The target is an enoyl-CoA hydratase/isomerase family protein.

Target sequence: MTENPLLYEKDGAVARVTLNRTGAINAFTIEMRDLLWEHLGAIRDDPDIRVAIFRGAGDRGFSAGADIAEFGSGPSLYDSRRARRERDVWGLMLTIDKPLIAQLHGFALGAGLELSLCCDFRIAADDAVLGLPEVKLGYIPSAGGTQLLPRAVRSSLAREMILTGEPIGSRRALAAGLVHAVTTTARLDDEASLLAAKLCAQPRSAIGAAKRALAASLETSLESGLAVERALAGALQAQGAGDGR

Starting binder: SEPRPDGLSDEEFEAAKEKLRRTVQKYIDNPDNGLNDAEKQQLRDKVEELVAAGDATAFYMEIFVALIGIDMAKQ

Folding the sequences together gives this model.
Amino acid sequence: MTENPLLYEKDGAVARVTLNRTGAINAFTIEMRDLLWEHLGAIRDDPDIRVAIFRGAGDRGFSAGADIAEFGSGPSLYDSRRARRERDVWGLMLTIDKPLIAQLHGFALGAGLELSLCCDFRIAADDAVLGLPEVKLGYIPSAGGTQLLPRAVRSSLAREMILTGEPIGSRRALAAGLVHAVTTTARLDDEASLLAAKLCAQPRSAIGAAKRALAASLETSLESGLAVERALAGALQAQGAGDGR
Amino acid sequence: SEPRPDGLSDEEFEAAKEKLRRTVQKYIDNPDNGLNDAEKQQLRDKVEELVAAGDATAFYMEIFVALIGIDMAKQ
């Protein structure tokens, strides 16, 4: 009998998603990815949810990545890539207009780090070890790491982490801007909750528009991004001017 | 029969064991990996420990953790 590997809890306006395969350092399985797809849909569509927090159960870490045995247990690596492609949970995560917070402790490796890179904020405990070690075993980060990491840190650090597979600690991650804050393991839940409360205090429509505008800066030219920003800002003002209620 | 902790059939588990051994041996055999003989033996021992434990869900993440530990020890 296996416990639920991906917990979903509503706590007022905050959704908490807990990776819960502690015996495998919360490594992702197909089952967890399917549950993550469902939970991301709930976060996106539930009008009561304003912010989501992603965390790992157990004291070994947030996630050590994908469970290669399950993804590689099929007849070929192609089957694993196809299953990922059919349910692109990382891609779905990137489309969500609500703020997403990753709460990292211990190991945050591979697909685990890639999941956190889809979040707007990363808060790390002082014991956090962050890495993309895939090259050590003859493959590359394939859930967005080669694209998202160099957008979050300087190119030189991204190349070091990806090309050597060597990790960094929480203090180096903070200095590089990879994580928003570093705290003790004991305070990690509280710090993530405090950030979530700050985000919940903001008007929902303004937060959504701002997040969409920020996403455009990563995906388009400056000129196109400024046009997106203007349209989003205009839509917010038209909404307020037209909505006397 | 008692279900496996990883949910694999015996045949699937045998395949997972062989794949783990092959994958890690390929890394060990890379002459430029920066591992000394003791570290290579540490990884071989870890693979057999994981195989003997009988839970394939722990295979690759435990190898990543072991590799990270080797890197950190060199600092």

All structures and effects on binding described here are computed predictions, not laboratory measurements.

## Round 1: F64I

Problem: The starting binder is our template, the best design so far. Its Phe64, in helix 3, rests against target Pro133 and Leu137. How does F64I alter the interaction?

Solution: The predicted interaction is about the same, so the template stays. Isoleucine keeps both contacts, suggesting that an aromatic ring is optional here.

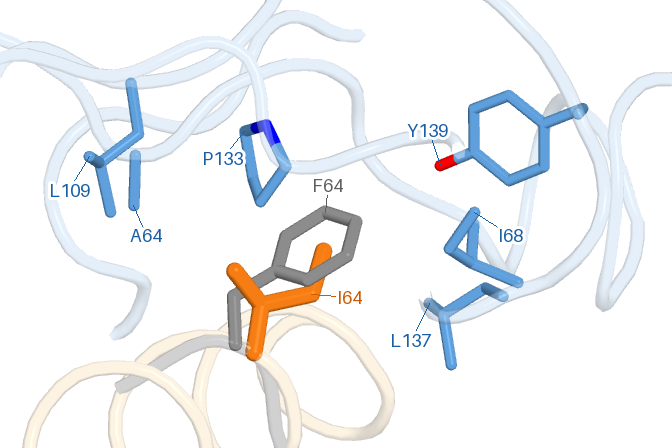
F64I beside target Pro133 and Leu137, with the old side chain gray, the new one orange and target residues blue. The close-ups each come from a single predicted structure, whose polar contacts are dashed; only those that persist from model to model count as bonds in the text.

## Round 2: I63T+F64N+L67P

Problem: Binder Ile63 touches target Leu137, Phe64 meets Pro133 and Leu137, and Leu67 meets Lys136. What does I63T+F64N+L67P do to binding?

Solution: Predicted binding becomes much weaker, with no reliable pose. Lost hydrophobic surface and a mid-helix proline could both contribute.

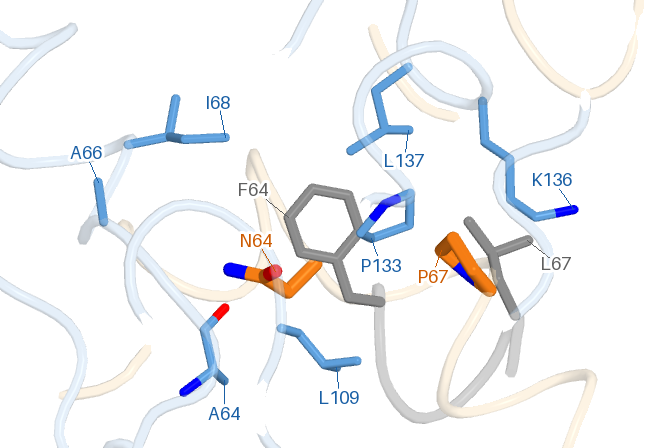
F64N and L67P laid onto the template's pose, near target Pro133, Lys136 and Leu137.

## Round 3: T57F+E62W+D71K

Problem: On helix 3, Thr57 grazes target Arg21, Ala24 and Asp67, while Glu62 and Asp71 form salt bridges with target Arg60 and Lys136. Does T57F+E62W+D71K gain or lose affinity?

Solution: Predicted affinity falls sharply, and the binder cannot be placed confidently. Removing both salt bridges while adding bulk may explain it.

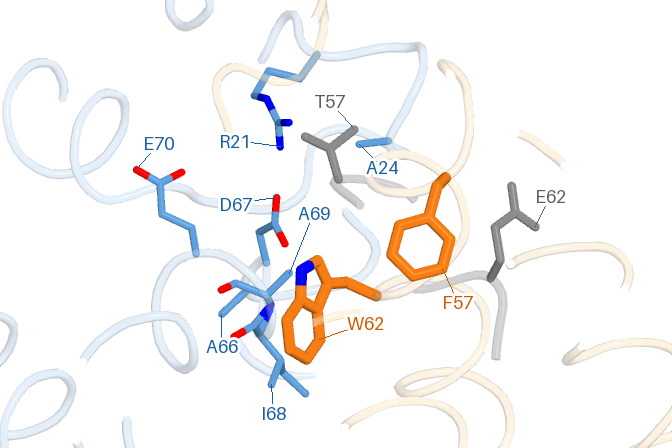
T57F and E62W laid onto the template's pose, near target Arg21, Ala24 and Asp67.

## Round 4: Y27H

Problem: Binder Tyr27, in helix 1, leans on target Lys136. How does Y27H affect the interaction?

Solution: The modelled interaction is about as strong, and the template stays. The pose shifts and histidine hydrogen-bonds to the Lys136 backbone, perhaps an even trade for the packing.

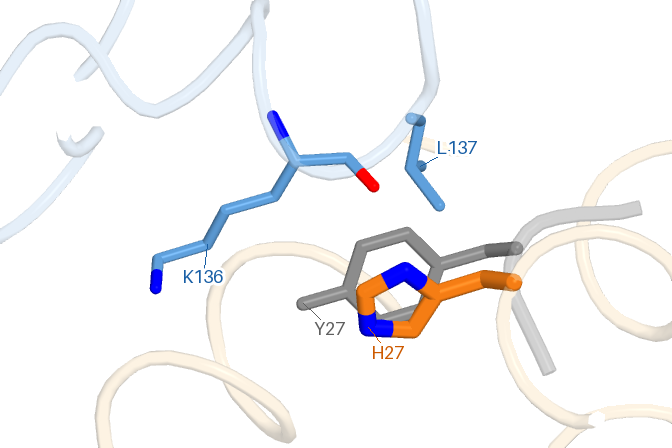
Y27H beside target Lys136 and Leu137.

## Round 5: Y27E+T57H+F64Y

Problem: Binder Tyr27 contacts target Lys136, Thr57 skims Arg21, Ala24 and Asp67, and Phe64 covers Pro133 and Leu137. What follows for binding from Y27E+T57H+F64Y?

Solution: Binding is predicted to weaken. The pose is uncertain, so contacts cannot tell us which change is responsible.

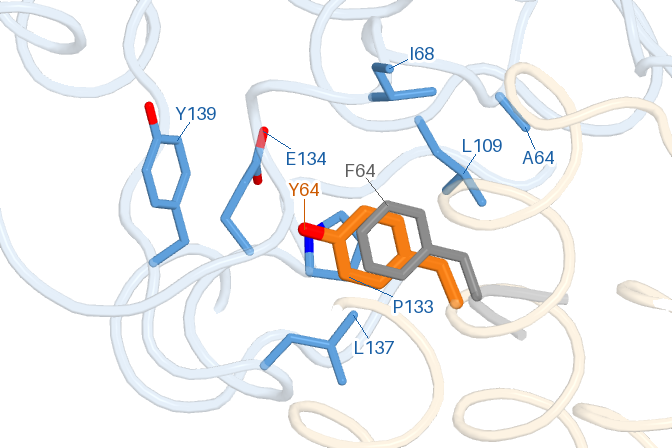
F64Y beside target Pro133, Glu134 and Leu137.

## Round 6: Y27E+L67K+D71W

Problem: Binder Tyr27 and Leu67 press against target Lys136, and Asp71 pairs with its charge. Does Y27E+L67K+D71W raise or lower affinity?

Solution: It lowers computed affinity, and no dependable pose emerges. Replacing three partners of Lys136 together plausibly disrupts both packing and charge pairing.

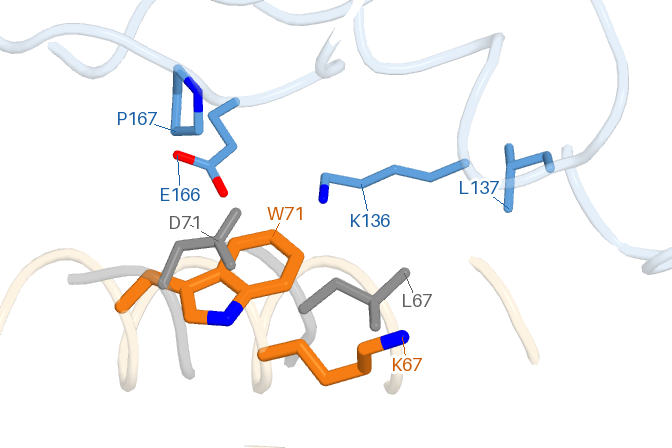
D71W and L67K near target Lys136, Leu137 and Glu166.

## Round 7: G69E

Problem: Binder Gly69, in helix 3, has no lasting target contact. How does G69E alter the interaction?

Solution: The predicted interaction is enhanced, and this variant becomes the template. Glu69 only brushes target Phe107, but the pose shifts: binder Tyr27 reaches target Leu137, and binder Asp55 forms a salt bridge with target Arg21. Glutamate favors helices more than glycine does, so it may help by steadying helix 3.

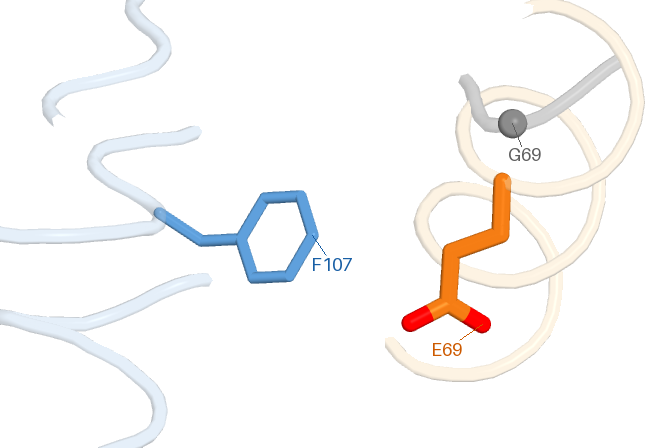
G69E beside target Phe107.

## Round 8: V65K

Problem: Binder Val65, midway along helix 3, sits against target Phe107. What consequence does V65K have for binding?

Solution: Modelled binding becomes far weaker, without a trustworthy pose. A long, charged side chain probably suits this hydrophobic spot poorly.

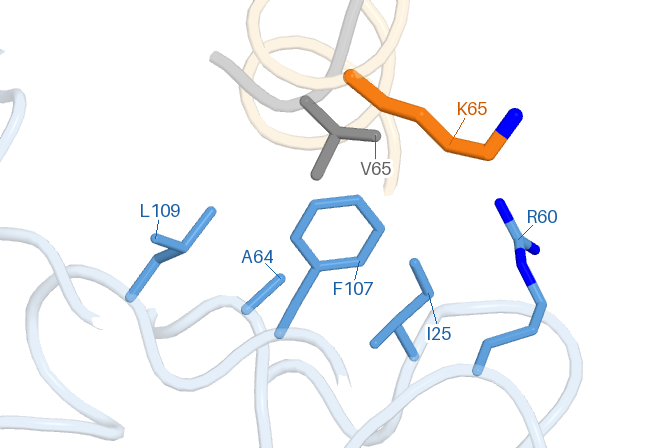
V65K near target Ile25, Arg60 and Phe107.

## Round 9: V65W

Problem: V65W replaces the same valine against target Phe107 with a large aromatic residue. Is affinity gained or lost?

Solution: Predicted affinity drops steeply, and the pose is again uncertain. Since tryptophan and lysine both fare badly, limited room is a likely explanation.

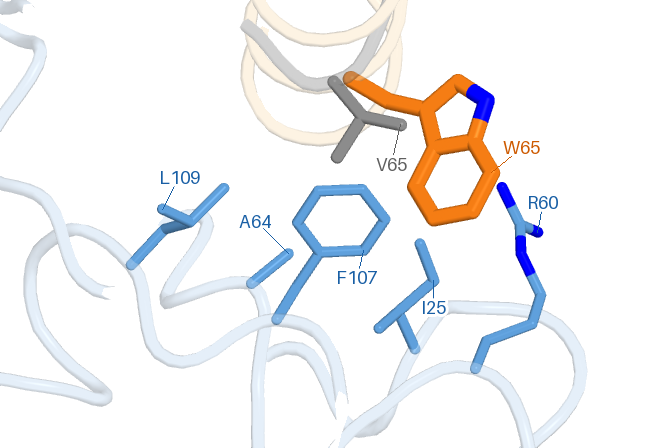
V65W near target Ile25, Phe107 and Leu109.

## Round 10: M61P

Problem: Binder Met61, early in helix 3, touches target Ala24, Ile25, Ala27 and Ala64. How does M61P affect the interaction?

Solution: The computed interaction is greatly enhanced, and M61P joins the template. Proline keeps the Ala27 and Ala64 contacts. Binder Glu62, Leu67 and Ile68 now reach target Ile25, Leu137 and Pro133 respectively, although the Tyr27 and Asp55 contacts gained in round 7 disappear. Proline often disrupts helices, but here its compact ring may let the helix settle closer.

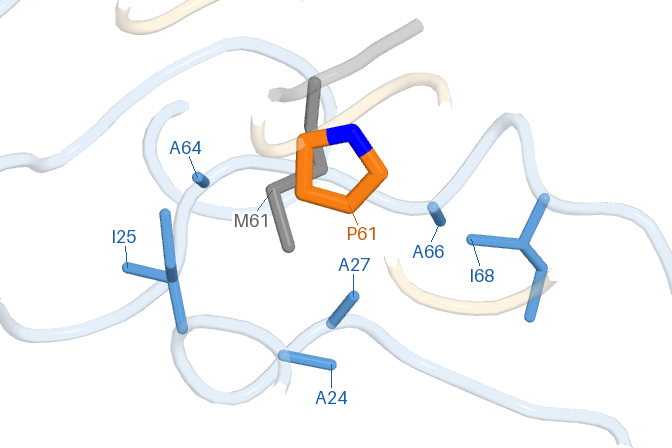
M61P among target Ala24, Ile25, Ala27 and Ala64.

## Round 11: L8K+Y27H+I68K

Problem: Binder loop residue Leu8 has no stable target contact, Tyr27 touches target Lys136, and binder Ile68 meets target Leu109, Pro133 and Pro167. What does L8K+Y27H+I68K do to binding?

Solution: Predicted binding becomes much weaker. Lys8 grazes the target, His27 hydrogen-bonds to the Lys136 backbone, and Lys68 lies against target Phe107, Val129 and Pro167. A charge among those hydrophobic residues is a plausible cause, though it is not tested alone.

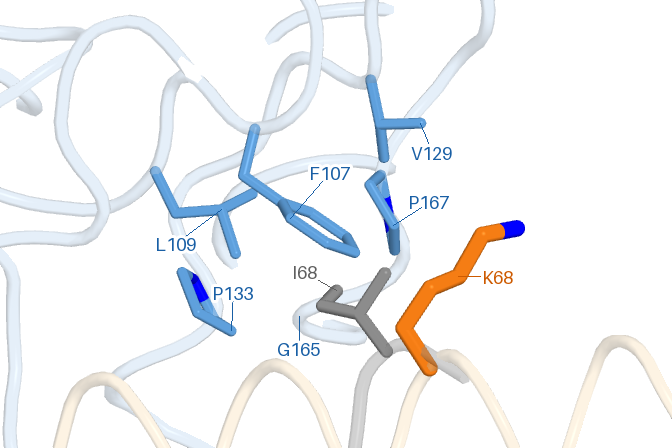
I68K near target Phe107, Val129 and Pro167.

## Round 12: E12R

Problem: Binder Glu12, in helix 1, makes no persistent target contact. Does E12R gain or lose affinity?

Solution: Neither: predicted affinity is roughly conserved, and the template stays. Arginine also finds no steady partner, which probably explains why reversing the charge matters little.

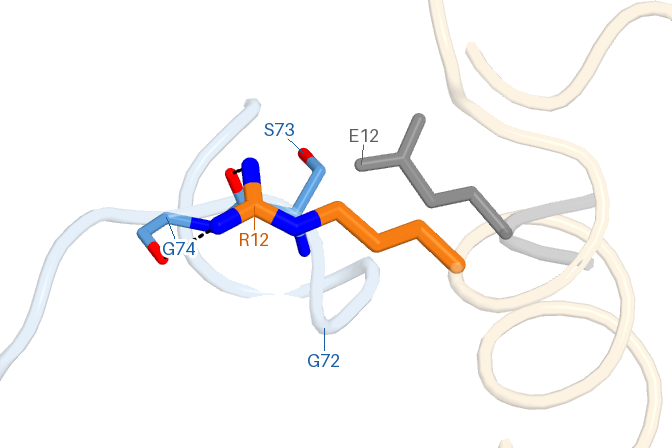
E12R with target Gly72, Ser73 and Gly74.

## Round 13: D71H

Problem: Binder Asp71 pairs with target Lys136 and touches Pro167, but sits near the target's negative Glu166. How does D71H alter the interaction?

Solution: The predicted interaction is essentially unaltered, so Asp71 stays. Histidine rests against Glu166, and relief from repulsion may offset the lost salt bridge.

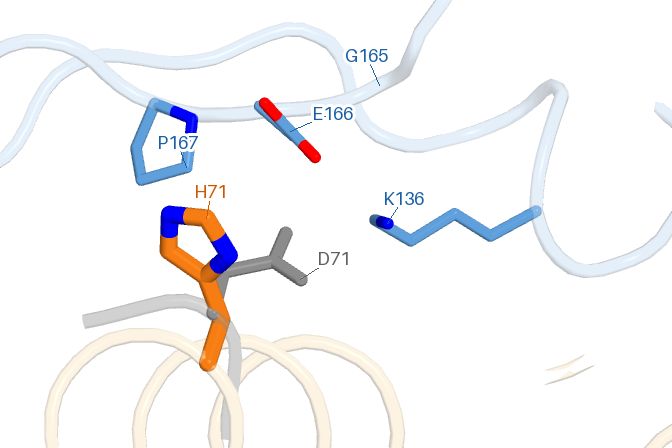
D71H near target Lys136, Glu166 and Pro167.

## Round 14: I68L

Problem: Binder Ile68, in helix 3, nestles against target Leu109, Pro133 and Pro167. What consequence does I68L have for binding?

Solution: Computed binding becomes weaker. Leucine loses Pro133, and despite gains elsewhere, binder Ile63 and Asp71 lose target Leu137 and Pro167 respectively. The two side chains are isomers, so shape probably matters: isoleucine branches closer to the backbone.

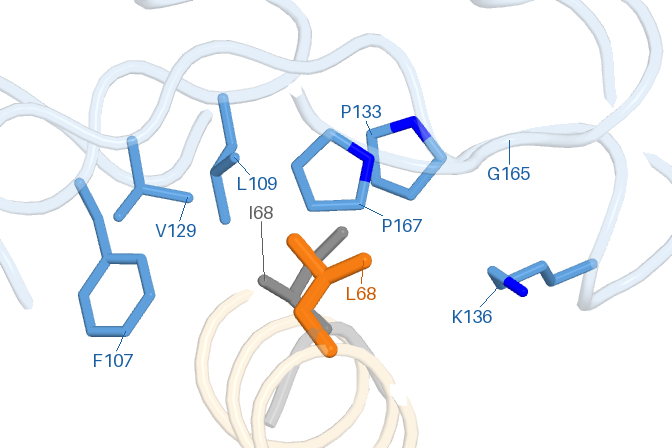
I68L near target Leu109, Pro133 and Pro167.

## Round 15: A58I

Problem: Binder Ala58, near the start of helix 3, touches target Ala24. Does A58I raise or lower affinity?

Solution: Expected affinity is about the same, and the template stays. Isoleucine still meets Ala24, and contacts gained and lost elsewhere may cancel out.

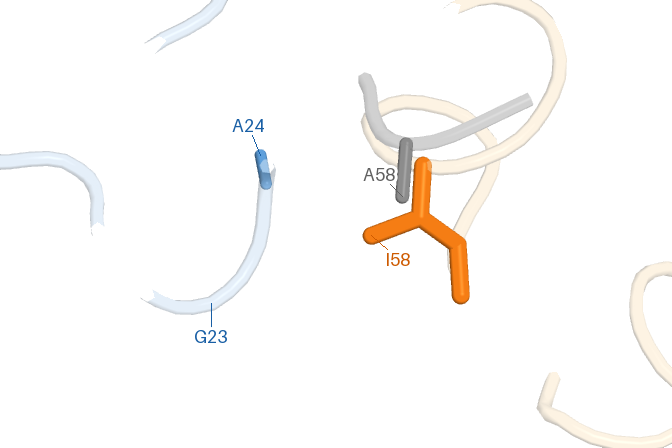
A58I beside target Gly23 and Ala24.

## Round 16: Y60I+P61L+F64M

Problem: Binder Tyr60 touches target Leu137, Pro61 meets target Ala27 and Ala64, and binder Phe64 covers target Pro133, Glu134 and Leu137. How does Y60I+P61L+F64M affect the interaction?

Solution: The modelled interaction is greatly diminished. Leu61 and Met64 retain the old partners, but Ile60 hardly reaches Leu137, and binder Thr57 loses a hydrogen bond to target Arg21. Thinner packing on Leu137 and the loss of proline may both count.

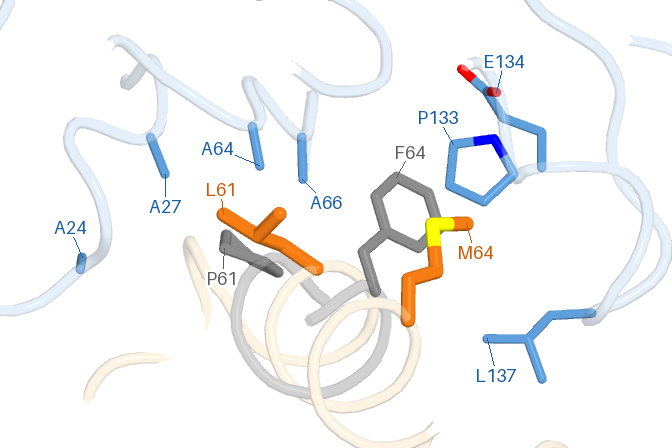
F64M and P61L near target Ala27, Ala64, Pro133 and Leu137.

## Round 17: D6K+A58Y+P61W

Problem: Binder loop residue Asp6 has no steady target partner, Ala58 touches target Ala24, and Pro61 meets target Ala27 and Ala64. What does D6K+A58Y+P61W do to binding?

Solution: Predicted binding becomes far weaker. Lys6 stays unengaged, Tyr58 only skims target Ile68, and Trp61 spreads onto target Ala24 and Ile25. Binder Thr57 and Glu62 lose their polar links to target Arg21 and Arg60, suggesting that the added bulk displaces this end of the helix.

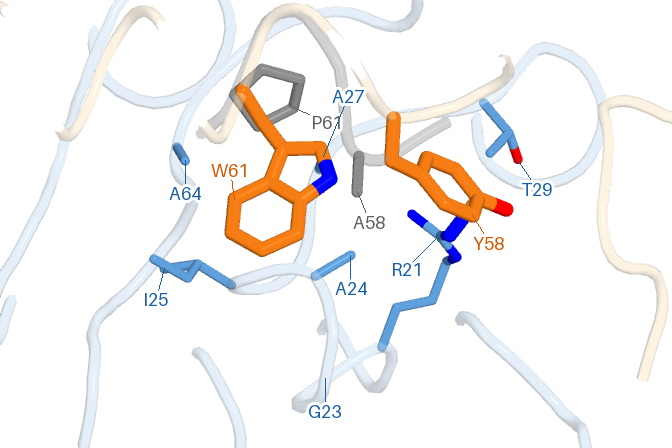
P61W and A58Y near target Arg21, Ala24, Ile25 and Ala27.

## Round 18: D32N+F64Y+I68T

Problem: Binder Asp32 sits in a loop without lasting target contact. Phe64 covers target Pro133, Glu134 and Leu137, and binder Ile68 meets target Leu109, Pro133 and Pro167. Does D32N+F64Y+I68T gain or lose affinity?

Solution: It gains predicted affinity and becomes the template. Asn32 remains unengaged, Tyr64 keeps all three partners, and Thr68 trades Pro133 for target Phe107. Tyrosine preserves the ring and threonine the branch near the backbone, which may maintain the fit, but no single change can be credited.

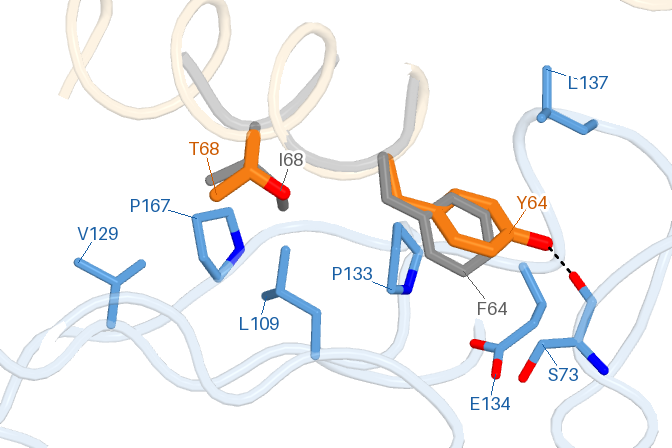
F64Y and I68T near target Leu109, Pro133, Leu137 and Pro167.

## What this target wants

The best design in the series carries D32N+M61P+F64Y+I68T+G69E. It is predicted to bind far better than the start, with a confidently modelled interface.

Final sequence: SEPRPDGLSDEEFEAAKEKLRRTVQKYIDNPNNGLNDAEKQQLRDKVEELVAAGDATAFYPEIYVALTEIDMAKQ

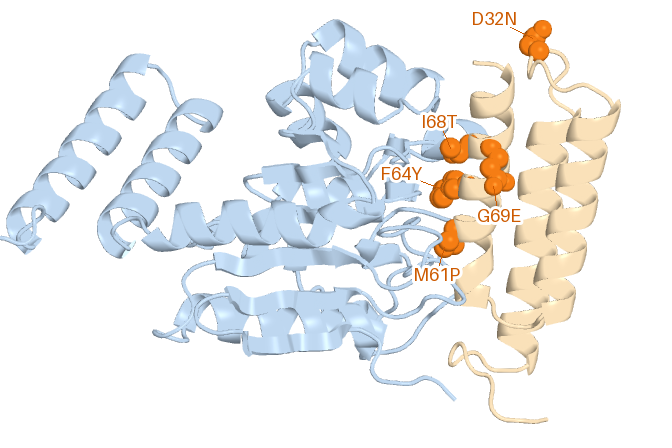
The final complex, with the target pale blue, the binder pale orange and side chains that differ from the start as orange spheres.

The predictions favor an interface carried by binder helix 3, with compact residues where it meets the target closely: proline at 61 against target Ala27 and Ala64, and valine at 65 against target Ile25 and Phe107. Binder position 68 seems to suit threonine or isoleucine, both branched near the backbone, and at 69 glutamate does better than glycine.

They also favor hydrophobic cover for target Leu137 from binder positions 60, 63, 64 and 67, with 64 accepting an aromatic ring or isoleucine. Around this packing, binder Asp55 and Thr57 make polar links to target Arg21, and binder Glu62 pairs with target Arg60. Binder positions 12, 27, 58 and 71 each tolerate the one change tested there alone.

The predictions argue against lysine or tryptophan at 65 and leucine at 68. Less certainly, because those changes come in groups, they disfavor bulk at 61, a positive charge at 68, proline at 67, and removing several packing contacts or salt bridges at once.